# Reshaping a minibinder against a VWFA domain-containing protein

The target is a VWFA domain-containing protein from Planctomycetaceae.

Target sequence: MTHTDLTDITLVLDRSGSMESVKESTITAFNEFVSSQIEVEGQATMSLVQFDNEYDVLYEAIPIEQVSELTAETFVPRGSTALLDAMGQTIVRTGQRLAAMPEAERPGTVLFVTLTDGAENSSSEYNLHRINEMITEQREKYSWQFLFLAANQDAIATASQFGIGAGQAMTFGASEQGLAGTMSVMKQKVTSMRESRAAGRDMAPISFDETDRKKAMGEPTEKPKRKSRRK

Starting binder sequence: DENEEQLKLTKRNVKKLLKVVRMFKSQGKFDEEIKEVLRFFYDYYKKQLDEYASKSKDHKEIIEEIREILKEVEEELNQ

Folding the sequences together gives this model.
């Protein structure tokens, strides 16, 4: 029996050169996401991995309340994109960490989020087939949730190659509005899931709908008509 | 100009969409969930293009090029 009120959140965050155009938006959105999760009932831990052609674990499984802010000094886009290596290494590290825990202390929810603005171009250790096998195993045997957030039109195709369903992949516009919308969706989805788990309810895996996809593309959401739509 | 650059980006994205639709069909993975997501992108780009065209008579050639690609996307989605 796992710790049903504990959510383990891992973010695999692309810091390659293409992320420069959304650097400030990424910093702001990450910090707002963390702040929003601190206030949610239940426990959460956060791991942050950044990658370009290099791989850095900034912190691993620290209580969400202890996560330090991302800053312009700690998120510096540069380099190429070793996406497969970053995902593969992080899956292994996460799996090893959880396997070392007594079952009663293991998180009842494991959320693995990849956020990238570049196409894979530098990996040397992992390939698509290997990543697909690893993701499929963790999802089917251990119920990990994998979310794939990418700033390109083929995010759904890429996610499919990883074994991530179309409902768990979302394209975002490579703009301030698109990234802000994406992280607004992430705040809503993760908060709702954690609140349901804290209330003792089972939740379906996170899935993105049409409204979520509009927000992620950076479209202005249709606002309620203030004068004509009182409730 | 900024409008021309945006239309060139849209053209690239719609070409990618067509490629992705064809890829899923060739792999035998073109189920209802995939169709719904890919149709979302078709609708998104078609709406953006139609809105631009309704406000301006500029760039007619590239707009028509994008429309032709979108027609191919729609045909592939409906097969």
């Amino acid at each position: 029996m796992t710790h049903t009120d504990l959510t383990d959140i891992t973010l695999v965050l692309d810091r390659s050169g293409s992320m420069e155009s959304v650097k400030e938006s990424t910093i702001t959105a990450f910090n707002e996401f963390v702040s929003s999760q601190i206030e949610v009932e239940g426990q959460a831990t956060m791991s942050l991995v950044q990658f370009d052609n290099e791989y850095d674990v900034l912190y691993e499984a620290i209580p969400i309340e202890q996560v330090s802010e991302l800053t312009a000094e700690t998120f510096v886009p540069r380099g190429s994109t070793a996406l497969l290596d970053a995902m593969g290494q992080t899956i292994v590290r996460t799996g090893q960490r959880l396997a070392a825990m007594p079952e009663a202390e293991r998180p009842g929810t494991v959320l693995f989020v990849t956020l990238t603005d570049g196409a894979e171009n530098s990996s040397s250790e992992y390939n698509l087939h290997r990543i697909n096998e690893m993701i499929t195993e963790q999802r089917e045997k251990y119920s990990w949730q994998f979310l794939f957030l990418a700033a390109n039109q083929d995010a759904i195709a890429t996610a499919s190659q990883f074994g991530i369903g179309a409902g768990q992949a979302m394209t975002f516009g490579a703009s301030e509005q698109g990234l802000a919308g994406t992280m607004s969706v992430m705040k809503q989805k993760v908060t709702s899931m954690r609140e349901s788990r804290a209330a003792g309810r089972d939740m379906a895996p996170i899935s993105f709908d049409e409204t979520d996809r509009k927000k992620a593309m950076g479209e202005p959401t249709e606002k309620p008509k203030r004068k004509s739509r009182r409730k | 100009d900024e409008n021309e650059e945006q239309l060139k980006l849209t053209k690239r994205n719609v070409k990618k969409l067509l490629k992705v639709v064809r890829m899923f069909k060739s792999q035998g993975k073109f189920d209802e969930e995939i169709k719904e997501v890919l149709r979302f992108f078709y609708d998104y780009y078609k709406k953006q293009l139609d809105e631009y065209a309704s406000k301006s008579k500029d760039h007619k050639e590239i707009i028509e090029e994008i429309r032709e690609i979108l027609k191919e996307v729609e045909e592939e989605l409906n097969q």

All structures and binding effects described here are inferred by computation rather than measured.

## Helix 2 and target residues T171 to M217

Round 1 makes the binder replacements F40->W, F41->Y and I63->V, and the model says they strengthen the interface. W40 lies against target E210, R213, K214 and M217, as F40 does, but offers these long side chains a broader ring. Y41 keeps the packing against target Q153, T171 and M217, now also meets R213, and adds hydrogen bonds to R213 and the T171 backbone. Binder L38 picks up target I156, while position 63, on helix 3, makes no lasting contact either way. The new hydroxyl is a plausible contributor, though its effect is not isolated. This design becomes the template, the best so far and the basis for further replacements.

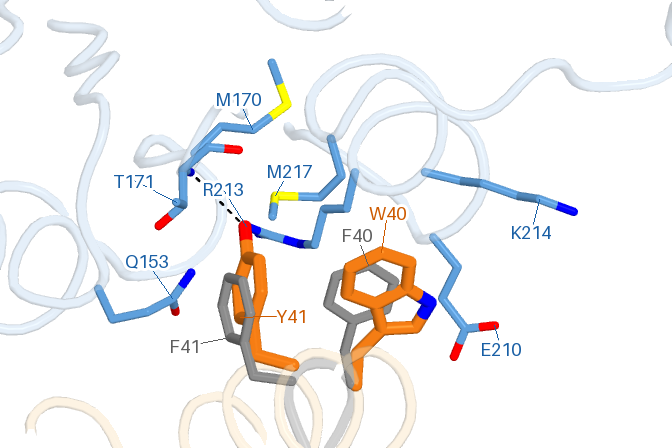
F41->Y and F40->W, with old side chains in gray, new ones in orange, and target residues including Q153, T171, R213 and M217 in blue. The close-ups each come from a single predicted structure, whose polar contacts are dashed; the text goes by what most predictions agree on, which may be fewer bonds.

Round 2 tries W40->F and Y41->Q, which make a far poorer predicted binder than the template. The model finds no reliable placement on the target. Glutamine can form hydrogen bonds, but lacks the ring that Y41 sets against target Q153 and M217. Since F40 packs normally in the starting design, suspicion falls mainly on Q41.

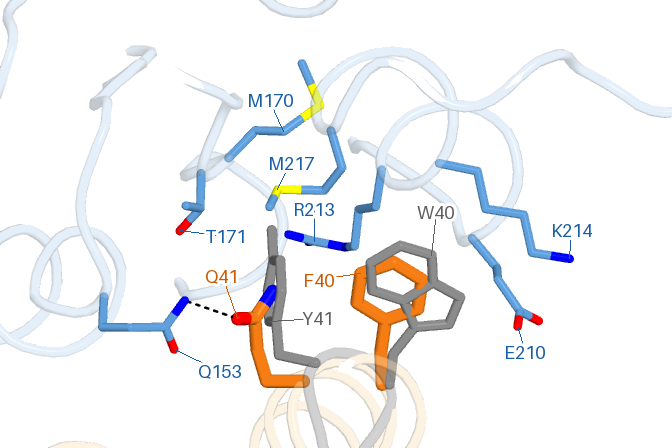
W40->F and Y41->Q beside target Q153, T171, R213 and M217.

## Around target Q153 and D154

Round 3, N13->Q with K16->F: predicted binding deteriorates sharply versus the template. On helix 1, position 13 trades packing against target Q153 for a hydrogen bond to N152. K16 grazes target N152, Q153 and D154, whereas F16 grazes only D154, and binder E33 loses target A166. Removing a positive charge near the aspartate may be part of the cost.

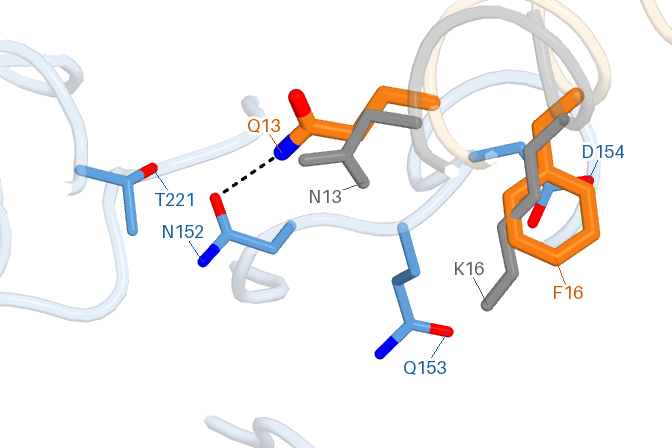
K16->F and N13->Q near target N152, Q153 and D154.

In round 4, K16->N, Y41->L and Y45->N yield a binder expected to grip the target much less firmly than the template. No dependable bound arrangement emerges. In the template, both tyrosines rest against target Q153, and Y45 also hydrogen bonds to it. Losing these rings probably matters more than losing the glancing contacts of binder K16.

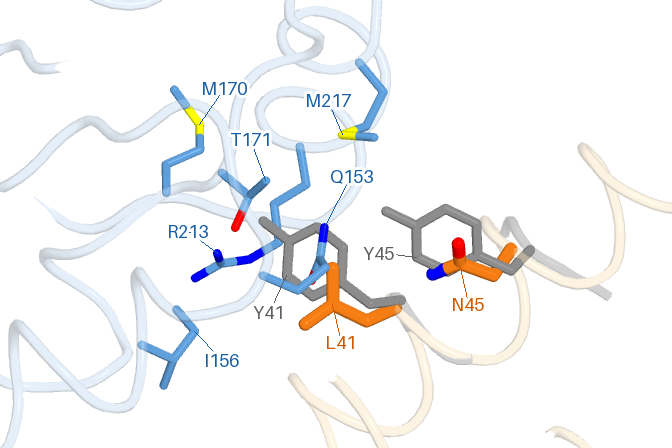
Y41->L and Y45->N overlaid on the template's pose, with target Q153, T171 and R213.

In round 5, predicted binding after Y41->Q, Y45->R and Q48->K deteriorates greatly, and the binder's position becomes uncertain. Flexible polar chains take the place of the rings around target Q153, and the glutamine that hydrogen bonds to target E219 is gone too. Lysine could in principle pair with that glutamate, but any such attraction appears insufficient.

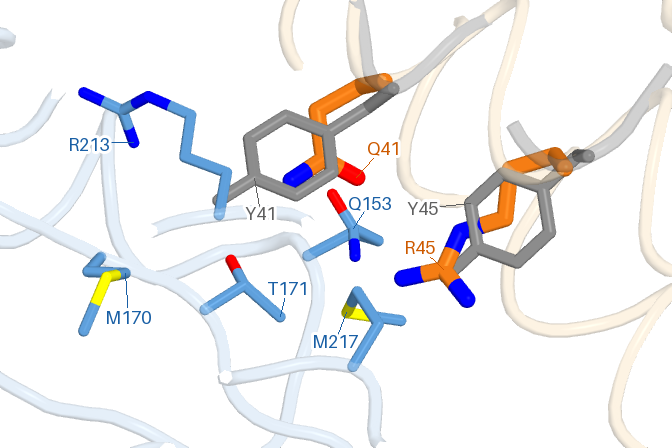
Y41->Q and Y45->R overlaid on the template's pose, with target Q153, R213 and M217.

Round 6 introduces L17->E and Y44->A, and the model says they weaken the interface. L17 only brushes target Q153, while E17 brings a negative charge close to target D154. A44 gives up the tyrosine's packing against target M217 and E219. Binder Y41 gains target I156, but N13 and Y41 stop packing against target Q153, and Y45 loses its hydrogen bond there. Repulsion and lost packing may both contribute.

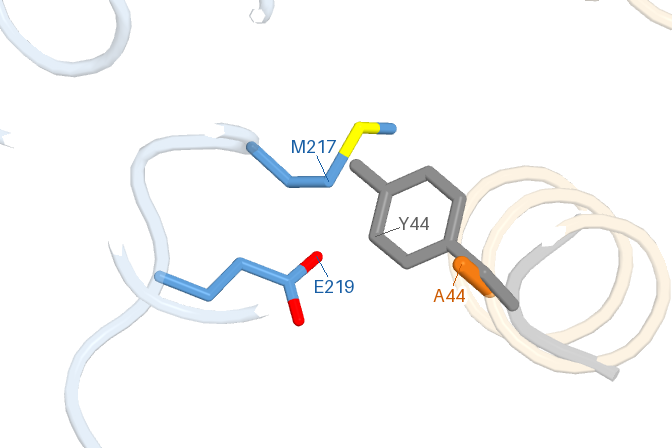
Y44->A beside target M217 and E219.

## Target I156 and its surroundings

Round 7 combines K16->F, F24->H and L38->P, making a much poorer predicted binder than the template. The variant has no trustworthy placement. In the template, F24 covers target I156, A157 and S160, and L38 also meets I156. Histidine is more polar than this patch seems to favor, and proline may disrupt helix 2. Binder F16 again removes the charge near target D154.

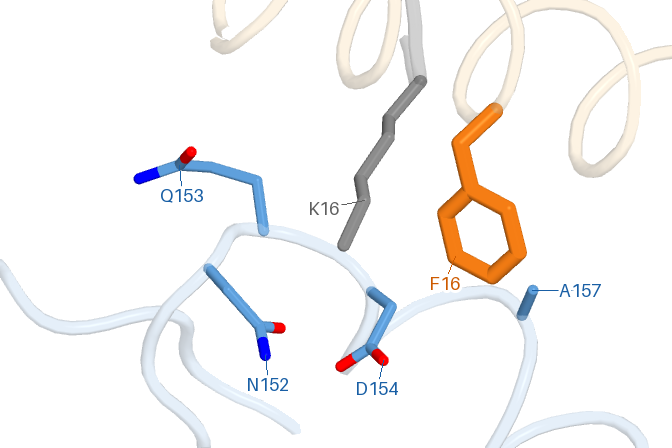
K16->F near target N152, Q153, D154 and A157.

Round 8, K29->R, V37->L and Y41->F: computed binding falls far below the template's, with no convincing complex. Loop residue K29 only skims target S160, whereas V37 sits against target I156 and R213. F41 lacks the hydrogen-bonding hydroxyl, yet the starting design docks with it, so the longer, differently branched L37 may share the blame.

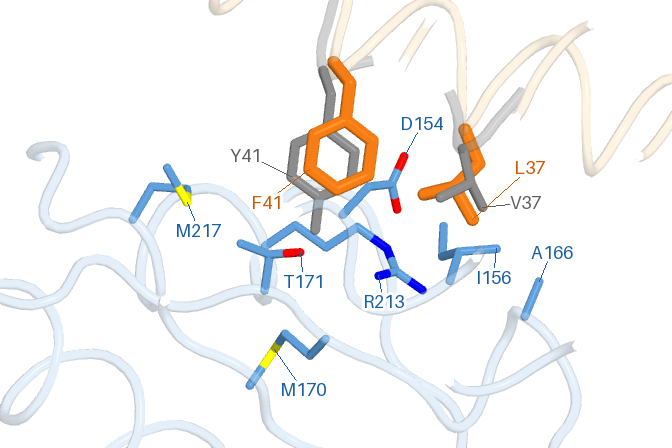
Y41->F and V37->L with target I156, A166, T171 and R213.

In round 9, N13->Q and V37->I yield a binder predicted to grip the target more firmly than the template. Q13 keeps the packing against target Q153 and adds a hydrogen bond to its backbone. I37 retains target I156 and R213 and extends to A166, plausibly filling more space while keeping valine's branching near the backbone. Binder E33 and L38 lose their packing against target A166 and I156, respectively.

Neither replacement can take sole credit, but the presence of Q13 here suggests that the setback in round 3 comes from F16 or from that pairing. Q13 and I37 are carried into the new template.

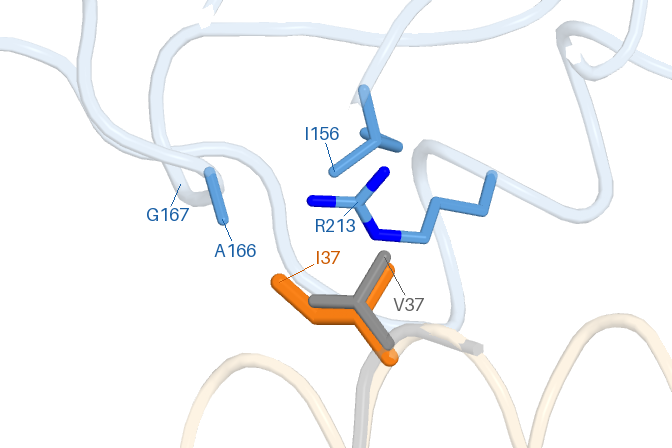
V37->I among target I156, A166, G167 and R213.

In round 10, modelled binding after M23->I, F24->K and Y44->A deteriorates severely. The model cannot settle on a bound position. M23 and F24 both cover target A157 in the template, and K24 would put a charge beside it and the nonpolar I156. That likely compounds the removal of binder Y44 from target M217 and E219.

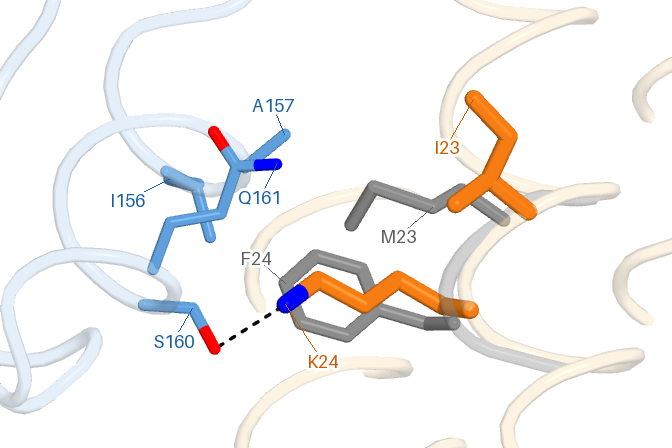
F24->K and M23->I beside target I156, A157, S160 and Q161.

## The rings facing target R213 and M217

Round 11 brings V20->H, W40->Y and Y41->N, and the model says they greatly weaken the interface. With no credible placement, only the old contacts offer clues. Histidine may crowd target A157, where V20 fits, while Y40 offers less surface than tryptophan. N41 is probably too short to reproduce the tyrosine's hydrogen bonds to target T171 and R213.

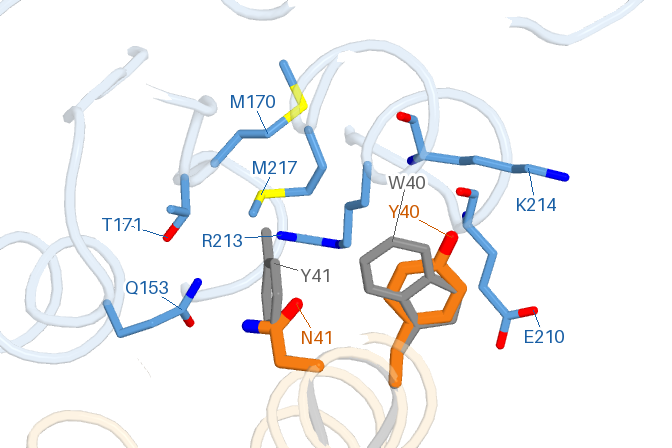
Y41->N and W40->Y overlaid on the template's pose, with target T171, E210, R213 and M217.

Round 12 pairs W40->F with Y41->L, making a poorer predicted binder relative to the template. F40 meets the same target residues as W40, but L41 holds none of the tyrosine's contacts. Binder Q13 loses its hydrogen bond to the backbone of target Q153, although binder K16 now leans on that residue. Hydrophobicity alone appears insufficient at position 41.

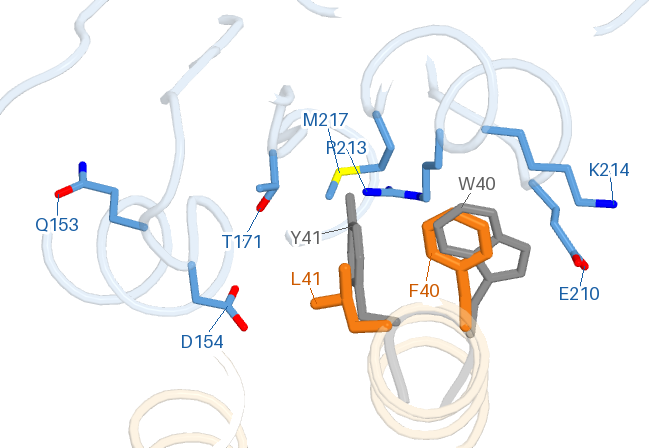
W40->F and Y41->L with target Q153, T171, R213 and M217.

Round 13, F24->W, Y41->V and Y45->N: predicted binding drops steeply versus the template, and the docking is unresolved. V41 and N45 are much shorter than the tyrosines that meet target Q153, so they probably leave gaps. W24 adds bulk where F24 meets target I156 and A157, but its own effect cannot be separated.

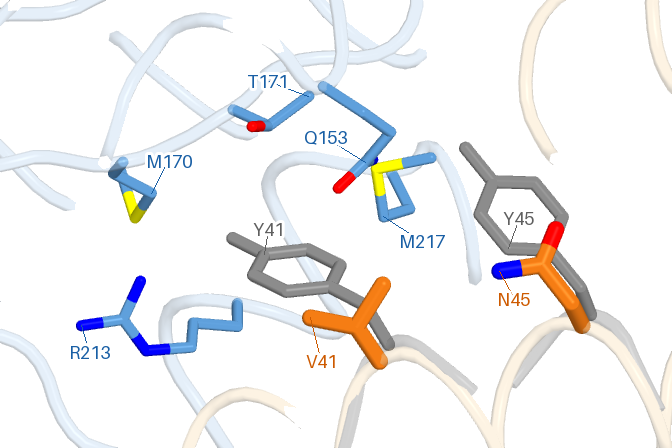
Y41->V and Y45->N overlaid on the template's pose, with target Q153, T171 and M217.

In round 14, V20->I and Y41->W yield a binder expected to hold the target far less firmly than the template. No reliable complex is found. Tryptophan is aromatic, but its wider ring and differently placed hydrogen-bond donor may not suit the space by target T171 and R213. Binder I20 could also be too large against target A157.

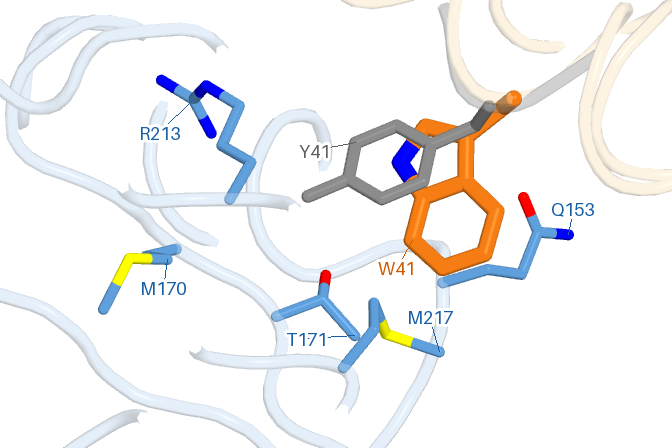
Y41->W among target Q153, M170, T171, R213 and M217.

## Along the faces of helices 1 and 2

In round 15, computed binding after I37->L and Y44->L deteriorates greatly, leaving the binder without a well-defined position. I37 fits against target I156, A166 and R213, and leucine has the same size but branches farther out. As in round 8, that shape may be unsuitable, though this variant also loses the ring over target M217 and E219.

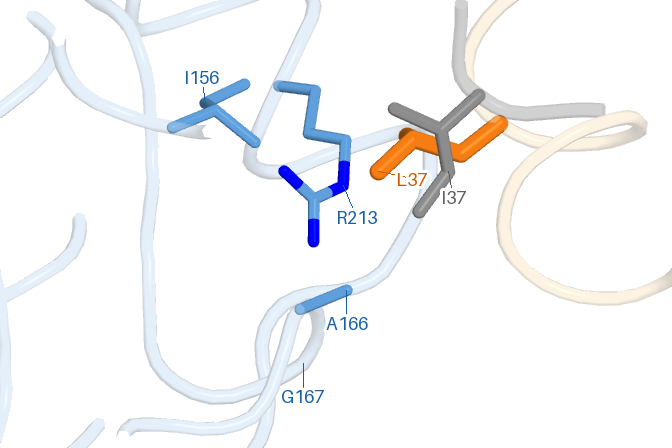
I37->L beside target I156, A166, G167 and R213.

Round 16 tests F24->Y and E33->P, and the model says they weaken the interface severely. Y24 keeps target I156 but loses A157 and S160, perhaps shifting to accommodate its hydroxyl. P33 drops a faint contact with target G167 and could alter the helix 2 backbone. Binder Y41 also loses its packing against target M217.

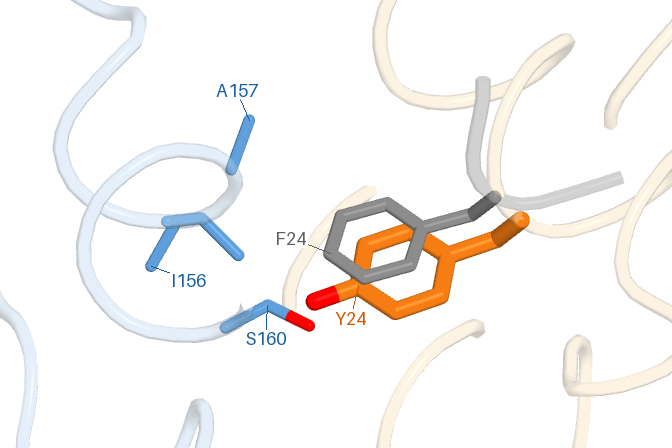
F24->Y with target I156, A157 and S160.

Round 17 uses L17->K and Y45->N, which make a poorer predicted binder than the template. Where L17 only brushes target Q153, K17 forms a salt bridge with target D154. However, N45 loses the tyrosine's packing and hydrogen bond at target Q153, binder Q13 lets go of the same residue, and binder Y41 leaves target M217. The charge pair apparently cannot repay these losses.

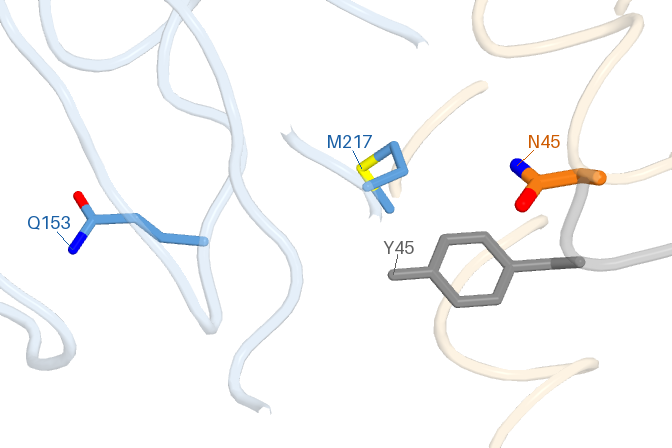
Y45->N near target Q153 and M217.

Round 18, V20->P, I34->V and I37->V: predicted binding deteriorates versus the template. All three positions keep their target partners, so their own contacts do not explain the result. Elsewhere, binder Q13 loses its hydrogen bond to target Q153, F24 leaves target A157, and Y41 leaves target M217. Binder K16, M23 and Q27 gain contacts with target Q153, Q161 and S160, respectively. Proline may distort helix 1 enough to cause this rearrangement. The template stays unchanged.

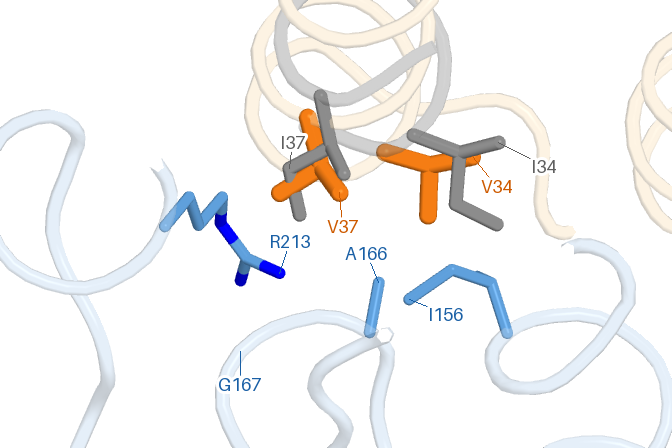
I37->V and I34->V beside target I156, A166, G167 and R213.

## The whole interface

The best design is that of round 9, carrying N13->Q, V37->I, F40->W, F41->Y and I63->V. It is predicted to bind far better than the starting design, with a confidently modelled interface.

Final binder sequence: DENEEQLKLTKRQVKKLLKVVRMFKSQGKFDEEIKEILRWYYDYYKKQLDEYASKSKDHKEIVEEIREILKEVEEELNQ

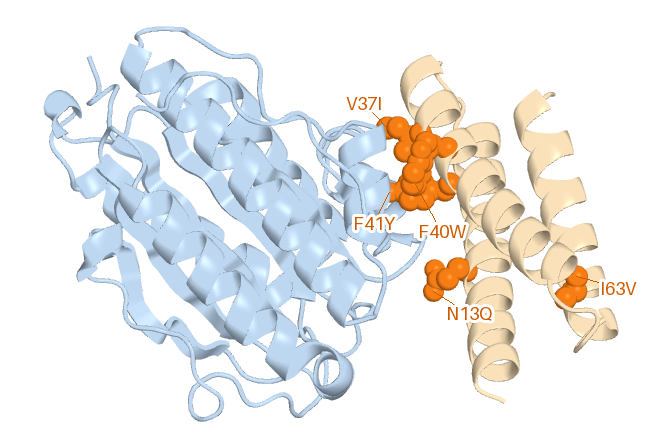
The final complex, with the target in pale blue, the binder in pale orange, and side chains that differ from the start as orange spheres.

The predictions favor an aromatic face on binder helix 2, although every preference here is inferred from replacements made in groups. Y41 is central, combining ring packing with hydrogen bonds to target R213 and the T171 backbone; every variant that replaces it fares worse. Beside it, W40 spreads over target E210, R213, K214 and M217, and Y44 covers target M217 and E219. Target Q153 is best served by side chains that both pack and hydrogen bond, as binder Y45 and Q13 do.

Around target I156, A157 and A166, the predictions favor closely fitted nonpolar side chains: V20, M23 and F24 on binder helix 1, and the beta-branched I37 on helix 2. They disfavor designs that shrink the interface tyrosines, put leucine at binder position 37, add polarity at 24, remove the lysine at 16, place a negative charge beside target D154, or introduce proline into either contacting helix.